# Side-chain edits in a minibinder for PolC

The target is the bacterial PolC-type DNA polymerase III.

Target sequence: MSPNNIIAKAKEVGLHLISVTDHNMVENSLPTYTIGKKFGITVLFGMEVQTSEEIHLLAFFDNYDLAHTFQDKIYNLLPDIQNDAEYFGDQVVVDEENEIIRFETRLLLNSAQISITDATKWIKDHGGLAIPSHIDSPTFSIISQLGYIPEDLPFDALEVRNKEKIIDLLPLIMKKDIPFVTFSDAHYLKDIGRRRISLDLKKPNCSEIANALKQLL

Starting binder sequence: MRYEVDFSIKRGQPSLSDYERLIEYIDEDGDESDADLRAELVERYNRLFEFLNELNGRLRKPLQ

In silico complex, binder last:
Amino acid sequence: MSPNNIIAKAKEVGLHLISVTDHNMVENSLPTYTIGKKFGITVLFGMEVQTSEEIHLLAFFDNYDLAHTFQDKIYNLLPDIQNDAEYFGDQVVVDEENEIIRFETRLLLNSAQISITDATKWIKDHGGLAIPSHIDSPTFSIISQLGYIPEDLPFDALEVRNKEKIIDLLPLIMKKDIPFVTFSDAHYLKDIGRRRISLDLKKPNCSEIANALKQLL
Amino acid sequence: MRYEVDFSIKRGQPSLSDYERLIEYIDEDGDESDADLRAELVERYNRLFEFLNELNGRLRKPLQ
């Protein structure tokens, strides 16, 4: 999926606000953001962190420099283990023309040595959004790894893949005023926008999104 | 303004959990044209699983 094709598909299916949330990397958000500006699609900079508990956490930021600072923090906390391109393919950063500009040689599909508590705190202290991914998953989810959703973690929302599973999760969620969201989890162009949320926003930035998410309750 | 929002688009390589969800998606909503894709996803999952298991010794949950 090229940055151009992502934006073209987002426009086609009526999306206005997207993020490219690669595992432990934000850099492919930048070419997508640049193209999005030309076509009236707002792109937040984000990534999916894998924390030390083996939990996936979505992180979003308003500007690239801040997002890249978070990426650098996470990157320095990954084990110094090299990617094996024969097994996993190359970990590439592309430009707006989908040309490869960098190969990332450290294995990104691993846990960073940071807790979900500390990652969430850092994100929120810097004005970002923190949303644990696919909490209904039997793997790499906060519930699968901790057994519950802690009350004191200031998540902006809880992502579920399958809304039918929500009723079974409610006893495990200690803080009852956190909204649920669902997104596409798109790895192919055809999947972009297949699940989405609708928000009334004055501006498509992190603070306004956080406030609008609270109003979903 | 009312914004339509999708925050989980992936450009990079899928994780183990991404492969599991993609396969589940095909099993729920796919058709015969997805059979080759499904087989490829299972193979990629198993290769990643094997690599991480040998590396960490902790991730011994083969796809069934």

All structures and binding changes described here were predicted by computer, not measured.

## The binder's opening strand and long loop

The first candidate, Q13L, outperformed the starting design in silico and became the baseline. In the binder's long loop, glutamine had hydrogen-bonded to the backbone of target F88. Leucine instead lay against target F88, G89 and Q91, suggesting that nonpolar packing was worth more here than that bond.

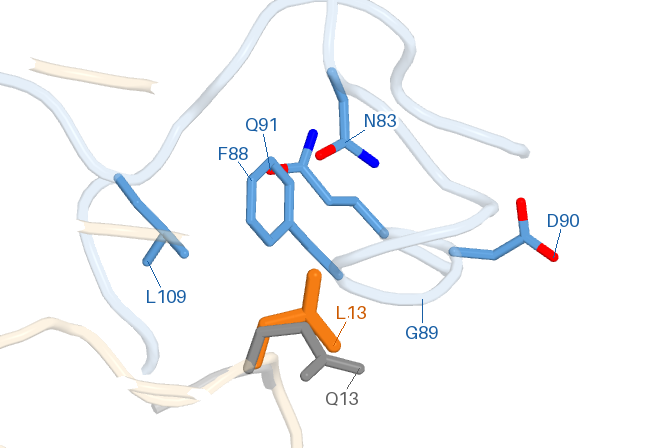
Q13L beside target F88, G89 and Q91, with the old side chain gray, the new one orange and target residues blue. Dashes in these pictures mark polar contacts in a single prediction; the description keeps to bonds found in a majority of the models.

R2Y, in the binder's strand, performed about as well as the baseline and was not kept. Arginine had touched target S198 and formed a salt bridge with D200, whereas tyrosine simply rested against D200. The charge pair appeared dispensable.

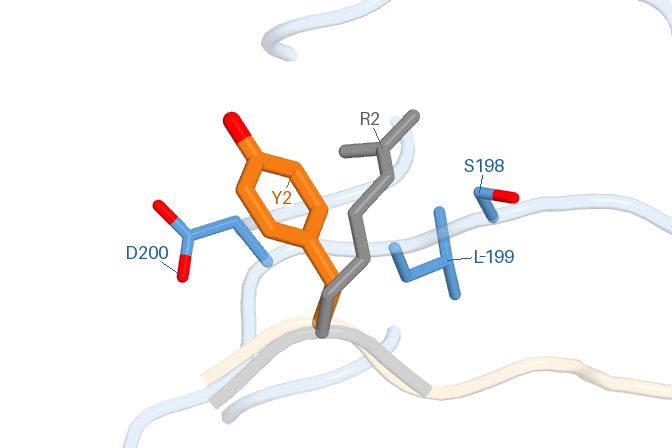
R2Y near target S198, L199 and D200.

The loop edit F7L made little difference in silico, so F7 stayed. Leucine lost contact with target I209 but still met L17, I18, L44, F60 and F183. This hydrophobic pocket apparently accepted an aliphatic side chain in place of a ring.

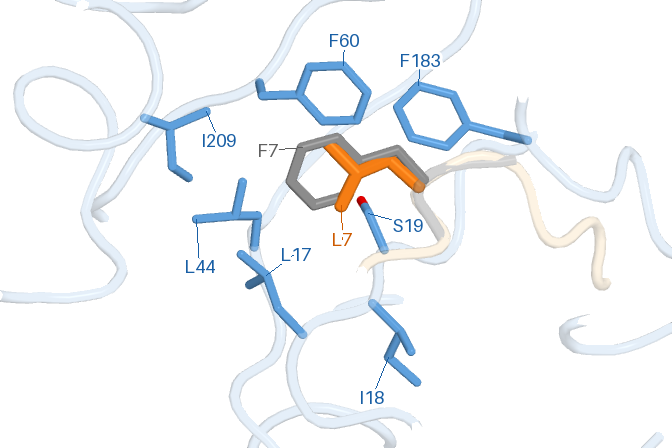
F7L among target L17, F60, F183 and I209.

With L13I, the candidate underperformed the baseline in silico. Isoleucine retained target F88 and G89 but exchanged Q91 for L109. Because the two side chains are equal in size and similarly hydrophobic, shape probably mattered: isoleucine branches nearer the backbone, which may suit this loop less well.

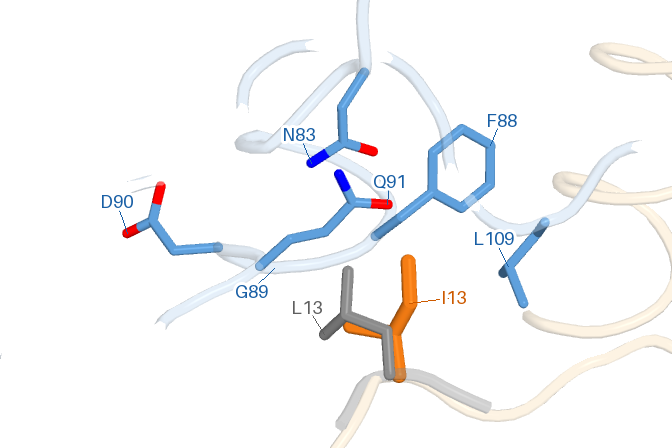
L13I with target F88, G89, Q91 and L109.

## The first helix and the target's histidines

D18Y underperformed in silico and was dropped. In the binder's first helix, aspartate had hydrogen-bonded to target H23 and H187, despite lying near the acidic E48 and D185. The variant could not be placed reliably on the target, so its contacts are unknown. A bulky ring may fit poorly in this polar site.

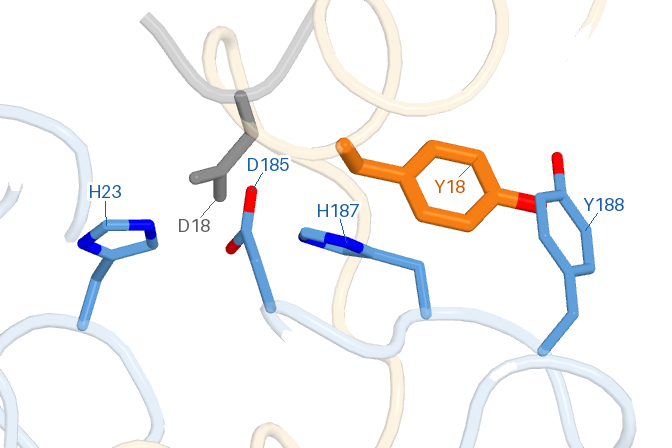
D18Y superimposed on the earlier design's pose, near target H23, D185 and H187.

Next door, S17A came out level with the baseline and was set aside. Removing the hydroxyl removed a hydrogen bond to target H56, while contact with F140 persisted. That bond seemed to contribute little.

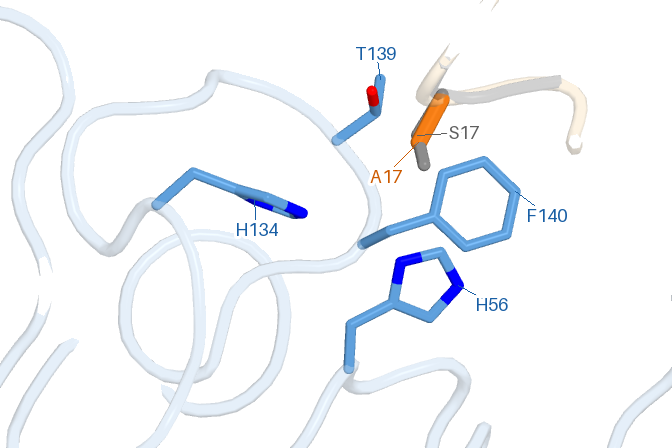
S17A beside target H56 and F140.

Further along the helix, R21W also left the prediction about unchanged, and R21 remained. Tryptophan gave up a hydrogen bond to target H134 and a salt bridge to D185, leaning on target R161 instead. Binder K10 picked up a salt bridge to D185, which may have offset the loss.

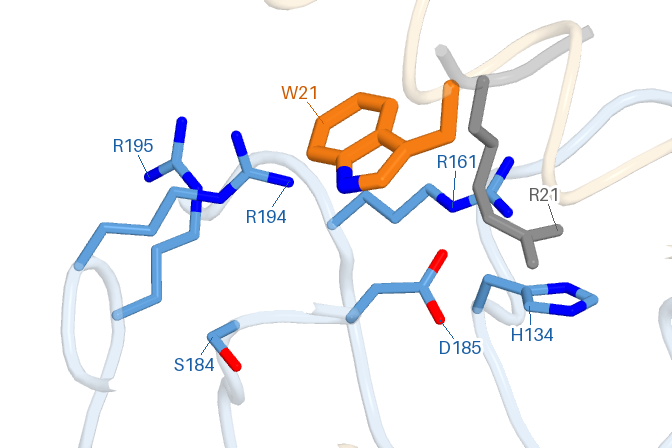
R21W near target H134, R161 and D185.

## The long loop and the face of the first helix

D6E, at the start of the binder's loop, outperformed the baseline in silico and was carried forward. Glutamate made the same contacts as aspartate, including hydrogen bonds to target S184 and the backbone of G193. Nearby, binder S8 rearranged its bonding to target D185, and binder K10 gained a hydrogen bond to target T21. The longer side chain may have resettled the loop, but its own contacts do not explain the gain.

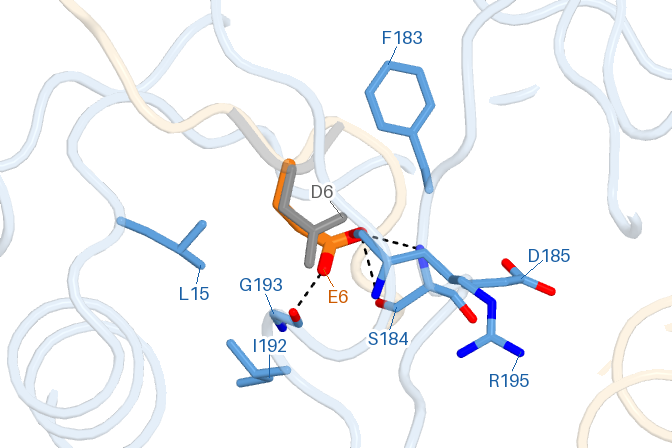
D6E beside target L15, S184 and G193.

The candidate carrying I9N/L16F/E24V underperformed in silico. In the loop, asparagine preserved the backbone hydrogen bonds but lost isoleucine's packing against target I6, I18 and I192. In the helix, F16 met target F140 as leucine had, while V24 lost the salt bridge to target R161. Putting an amide in a hydrophobic spot is a plausible cost, though none of these edits was tested alone.

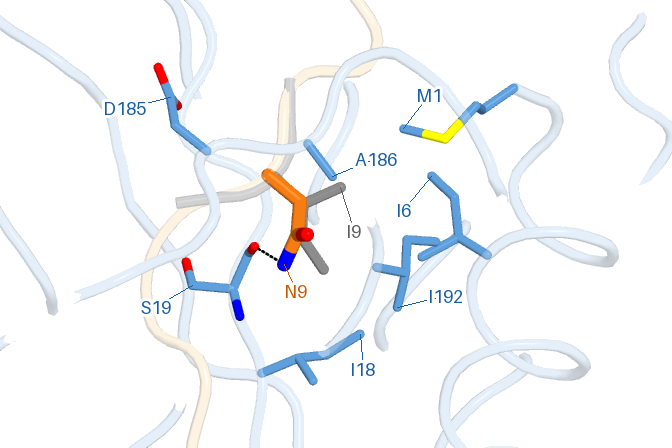
I9N among target I6, I18 and I192.

E6Y likewise underperformed the baseline in silico. Tyrosine spread onto target A186, I192 and R195, but the hydrogen bonds to the backbones of target S19 and G193 disappeared. Its bulk may have strained the loop, a reminder that wider contact need not improve predicted binding.

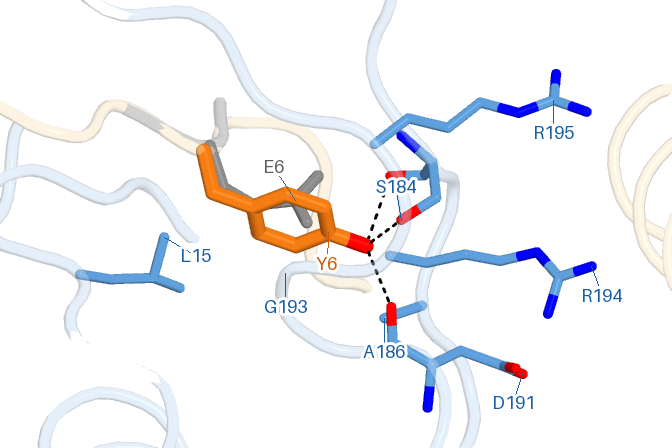
E6Y near target S184, A186, G193 and R195.

At the same position, E6A roughly matched the baseline, which kept E6. Alanine touched target L15 and R196 and held the backbone pairing with L17, but lost the hydrogen bonds to S19, S184 and G193. Those bonds therefore seemed optional, making bulk the likelier problem with tyrosine. Why glutamate surpassed aspartate remained unclear.

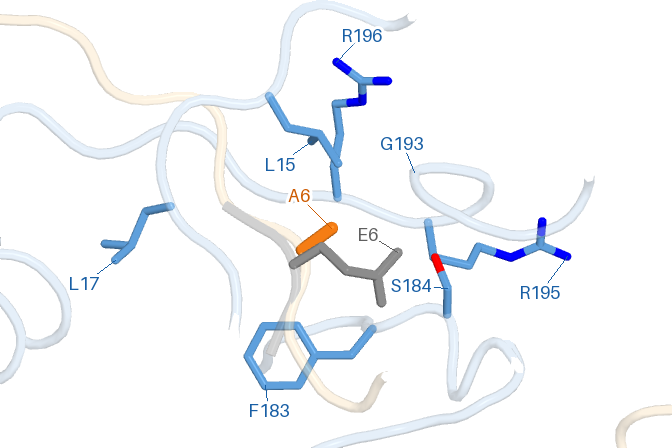
E6A with target L15, L17, S184 and R196.

## Along the two helices

S17Y brought no clear change in silico and was not adopted. In this baseline, serine hydrogen-bonded to target H56 and H134. Tyrosine packed against those histidines and F140, and hydrogen-bonded to target R161. Together with S17A, this suggested a position tolerant of very different sizes.

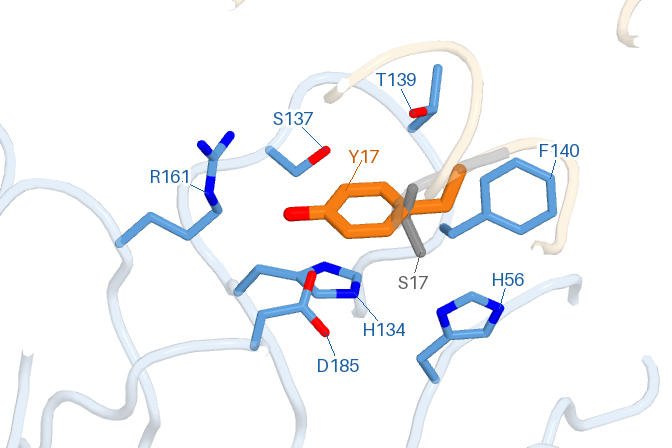
S17Y among target H56, H134, F140 and R161.

E32P, in the binder's second helix, outperformed the baseline in silico and joined the design. Neither residue made lasting contact with the target, and binder E20 lost its hydrogen bond to target T139, so the contacts offer no explanation. Proline restricts the backbone and might have favored a useful arrangement of the helices.

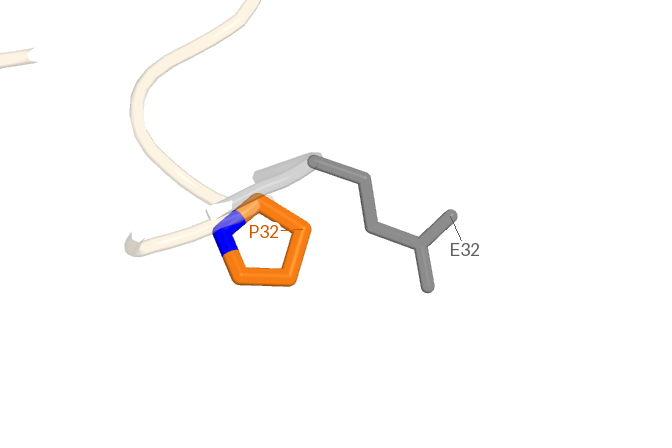
E32P, with no target residue near enough to be shown.

Back in the first helix, Y25W underperformed in silico. Tryptophan still touched target S184 and R194, but lost tyrosine's contact with D191 and its hydrogen bond to the S184 backbone. The salt bridge from binder E28 to target R194 also vanished. The site probably preferred tyrosine's hydroxyl and narrower ring.

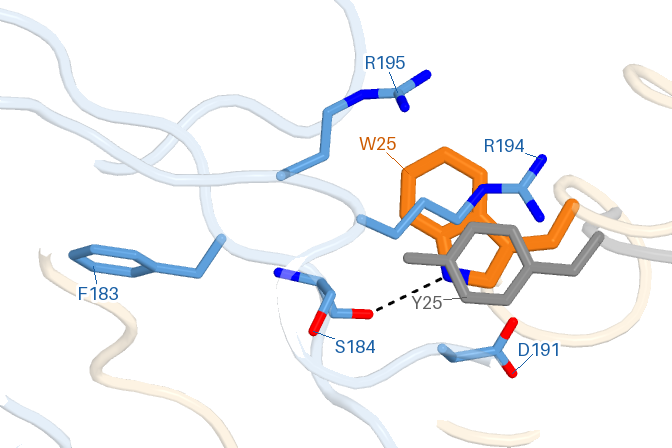
Y25W beside target S184, D191 and R194.

The L22M candidate was on a par with the baseline and did not replace it. Methionine lay against target H187 and Y188 just as leucine had, as might be expected from a nonpolar side chain of similar size.

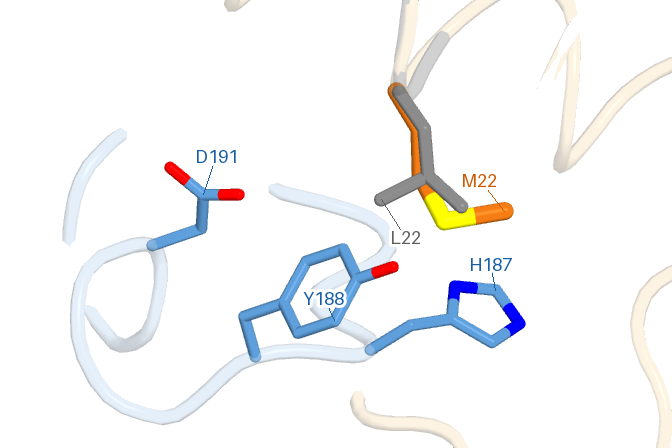
L22M next to target H187 and Y188.

## The strand, loop and helices together

In combination, V5I/L22M/L55V outperformed the baseline in silico, and all three edits were kept. In the strand, I5 retained packing with target L17 and L199 and backbone pairing with I197, though it no longer packed against I197. Binder M22 still met target H187 and Y188, and binder V55 still met target I81.

Elsewhere, binder F7 traded target L17 and I18 for I131 and I197, and binder N56 gained a hydrogen bond to target N110. Hydrophobic repacking may explain the result. L22M alone had been neutral, which points toward the other edits or their combination without singling one out.

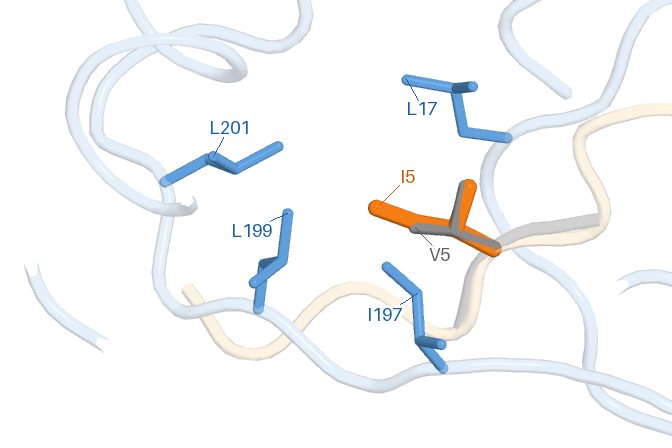
V5I among target L17, I197 and L199.

G12K/L13N/F51M underperformed the baseline in silico by a wide margin. In the loop, K12 touched target V92 but lost glycine's backbone hydrogen bond to target D22. Binder N13 replaced leucine's packing against target F88, G89 and D90 with hydrogen bonds to their backbones. In the second helix, M51 kept target F88 and reached Y87, but left D84 and L107. Losing glycine's flexibility and reducing the hydrophobic cover around F88 could both have hurt, although the effects cannot be separated.

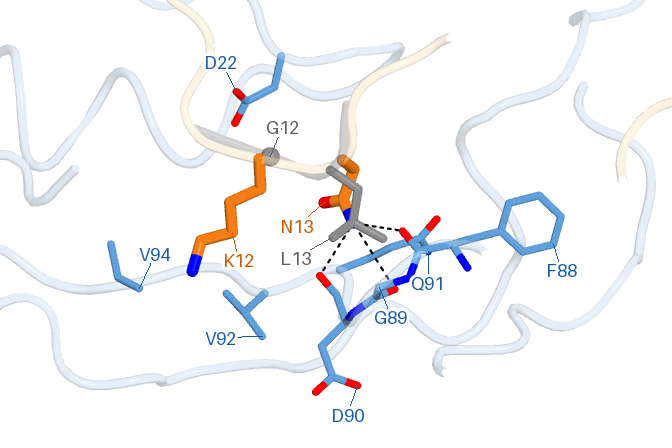
L13N and G12K near target D22, F88, Q91 and V92.

## What the target wants from a binder

The best design overall carried V5I/D6E/Q13L/L22M/E32P/L55V. It far outperformed the starting design in silico, and its interface was predicted with confidence.

Final binder sequence: MRYEIEFSIKRGLPSLSDYERMIEYIDEDGDPSDADLRAELVERYNRLFEFLNEVNGRLRKPLQ

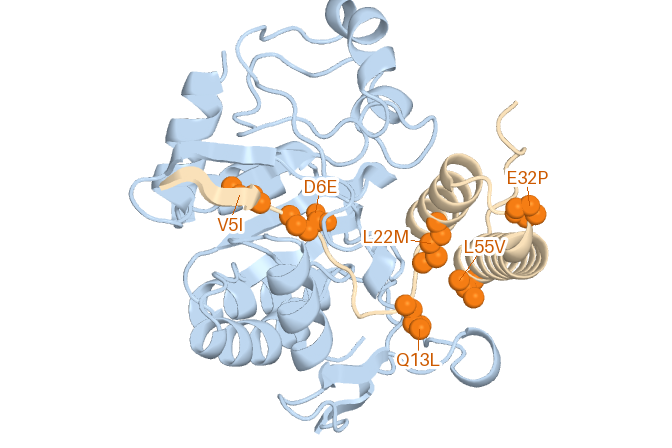
The final complex, with the target pale blue, the binder pale orange and side chains that differ from the start as orange spheres.

The predictions favor a binder whose opening strand and loop pair with the target's backbone while presenting hydrophobic side chains at positions 5, 7 and 9. Binder K10, never edited, adds salt bridges to target E48 and D185. Around target F88, leucine is preferred to glutamine or isoleucine at binder position 13, with binder L48 and F51 packing alongside. In the first helix, the predictions favor D18 against the target's histidines, leucine or methionine at 22, and Y25 reaching the backbone of target S184. Glutamate or alanine serves at binder position 6, and proline is favored at 32, away from the interface.

Binder positions 2, 17 and 21 appear permissive. The predictions argue against tyrosine at 6 or 18 and tryptophan at 25. More tentatively, because the evidence comes from combined edits, they discourage asparagine at 9 or 13 and replacing binder G12, E24 or F51.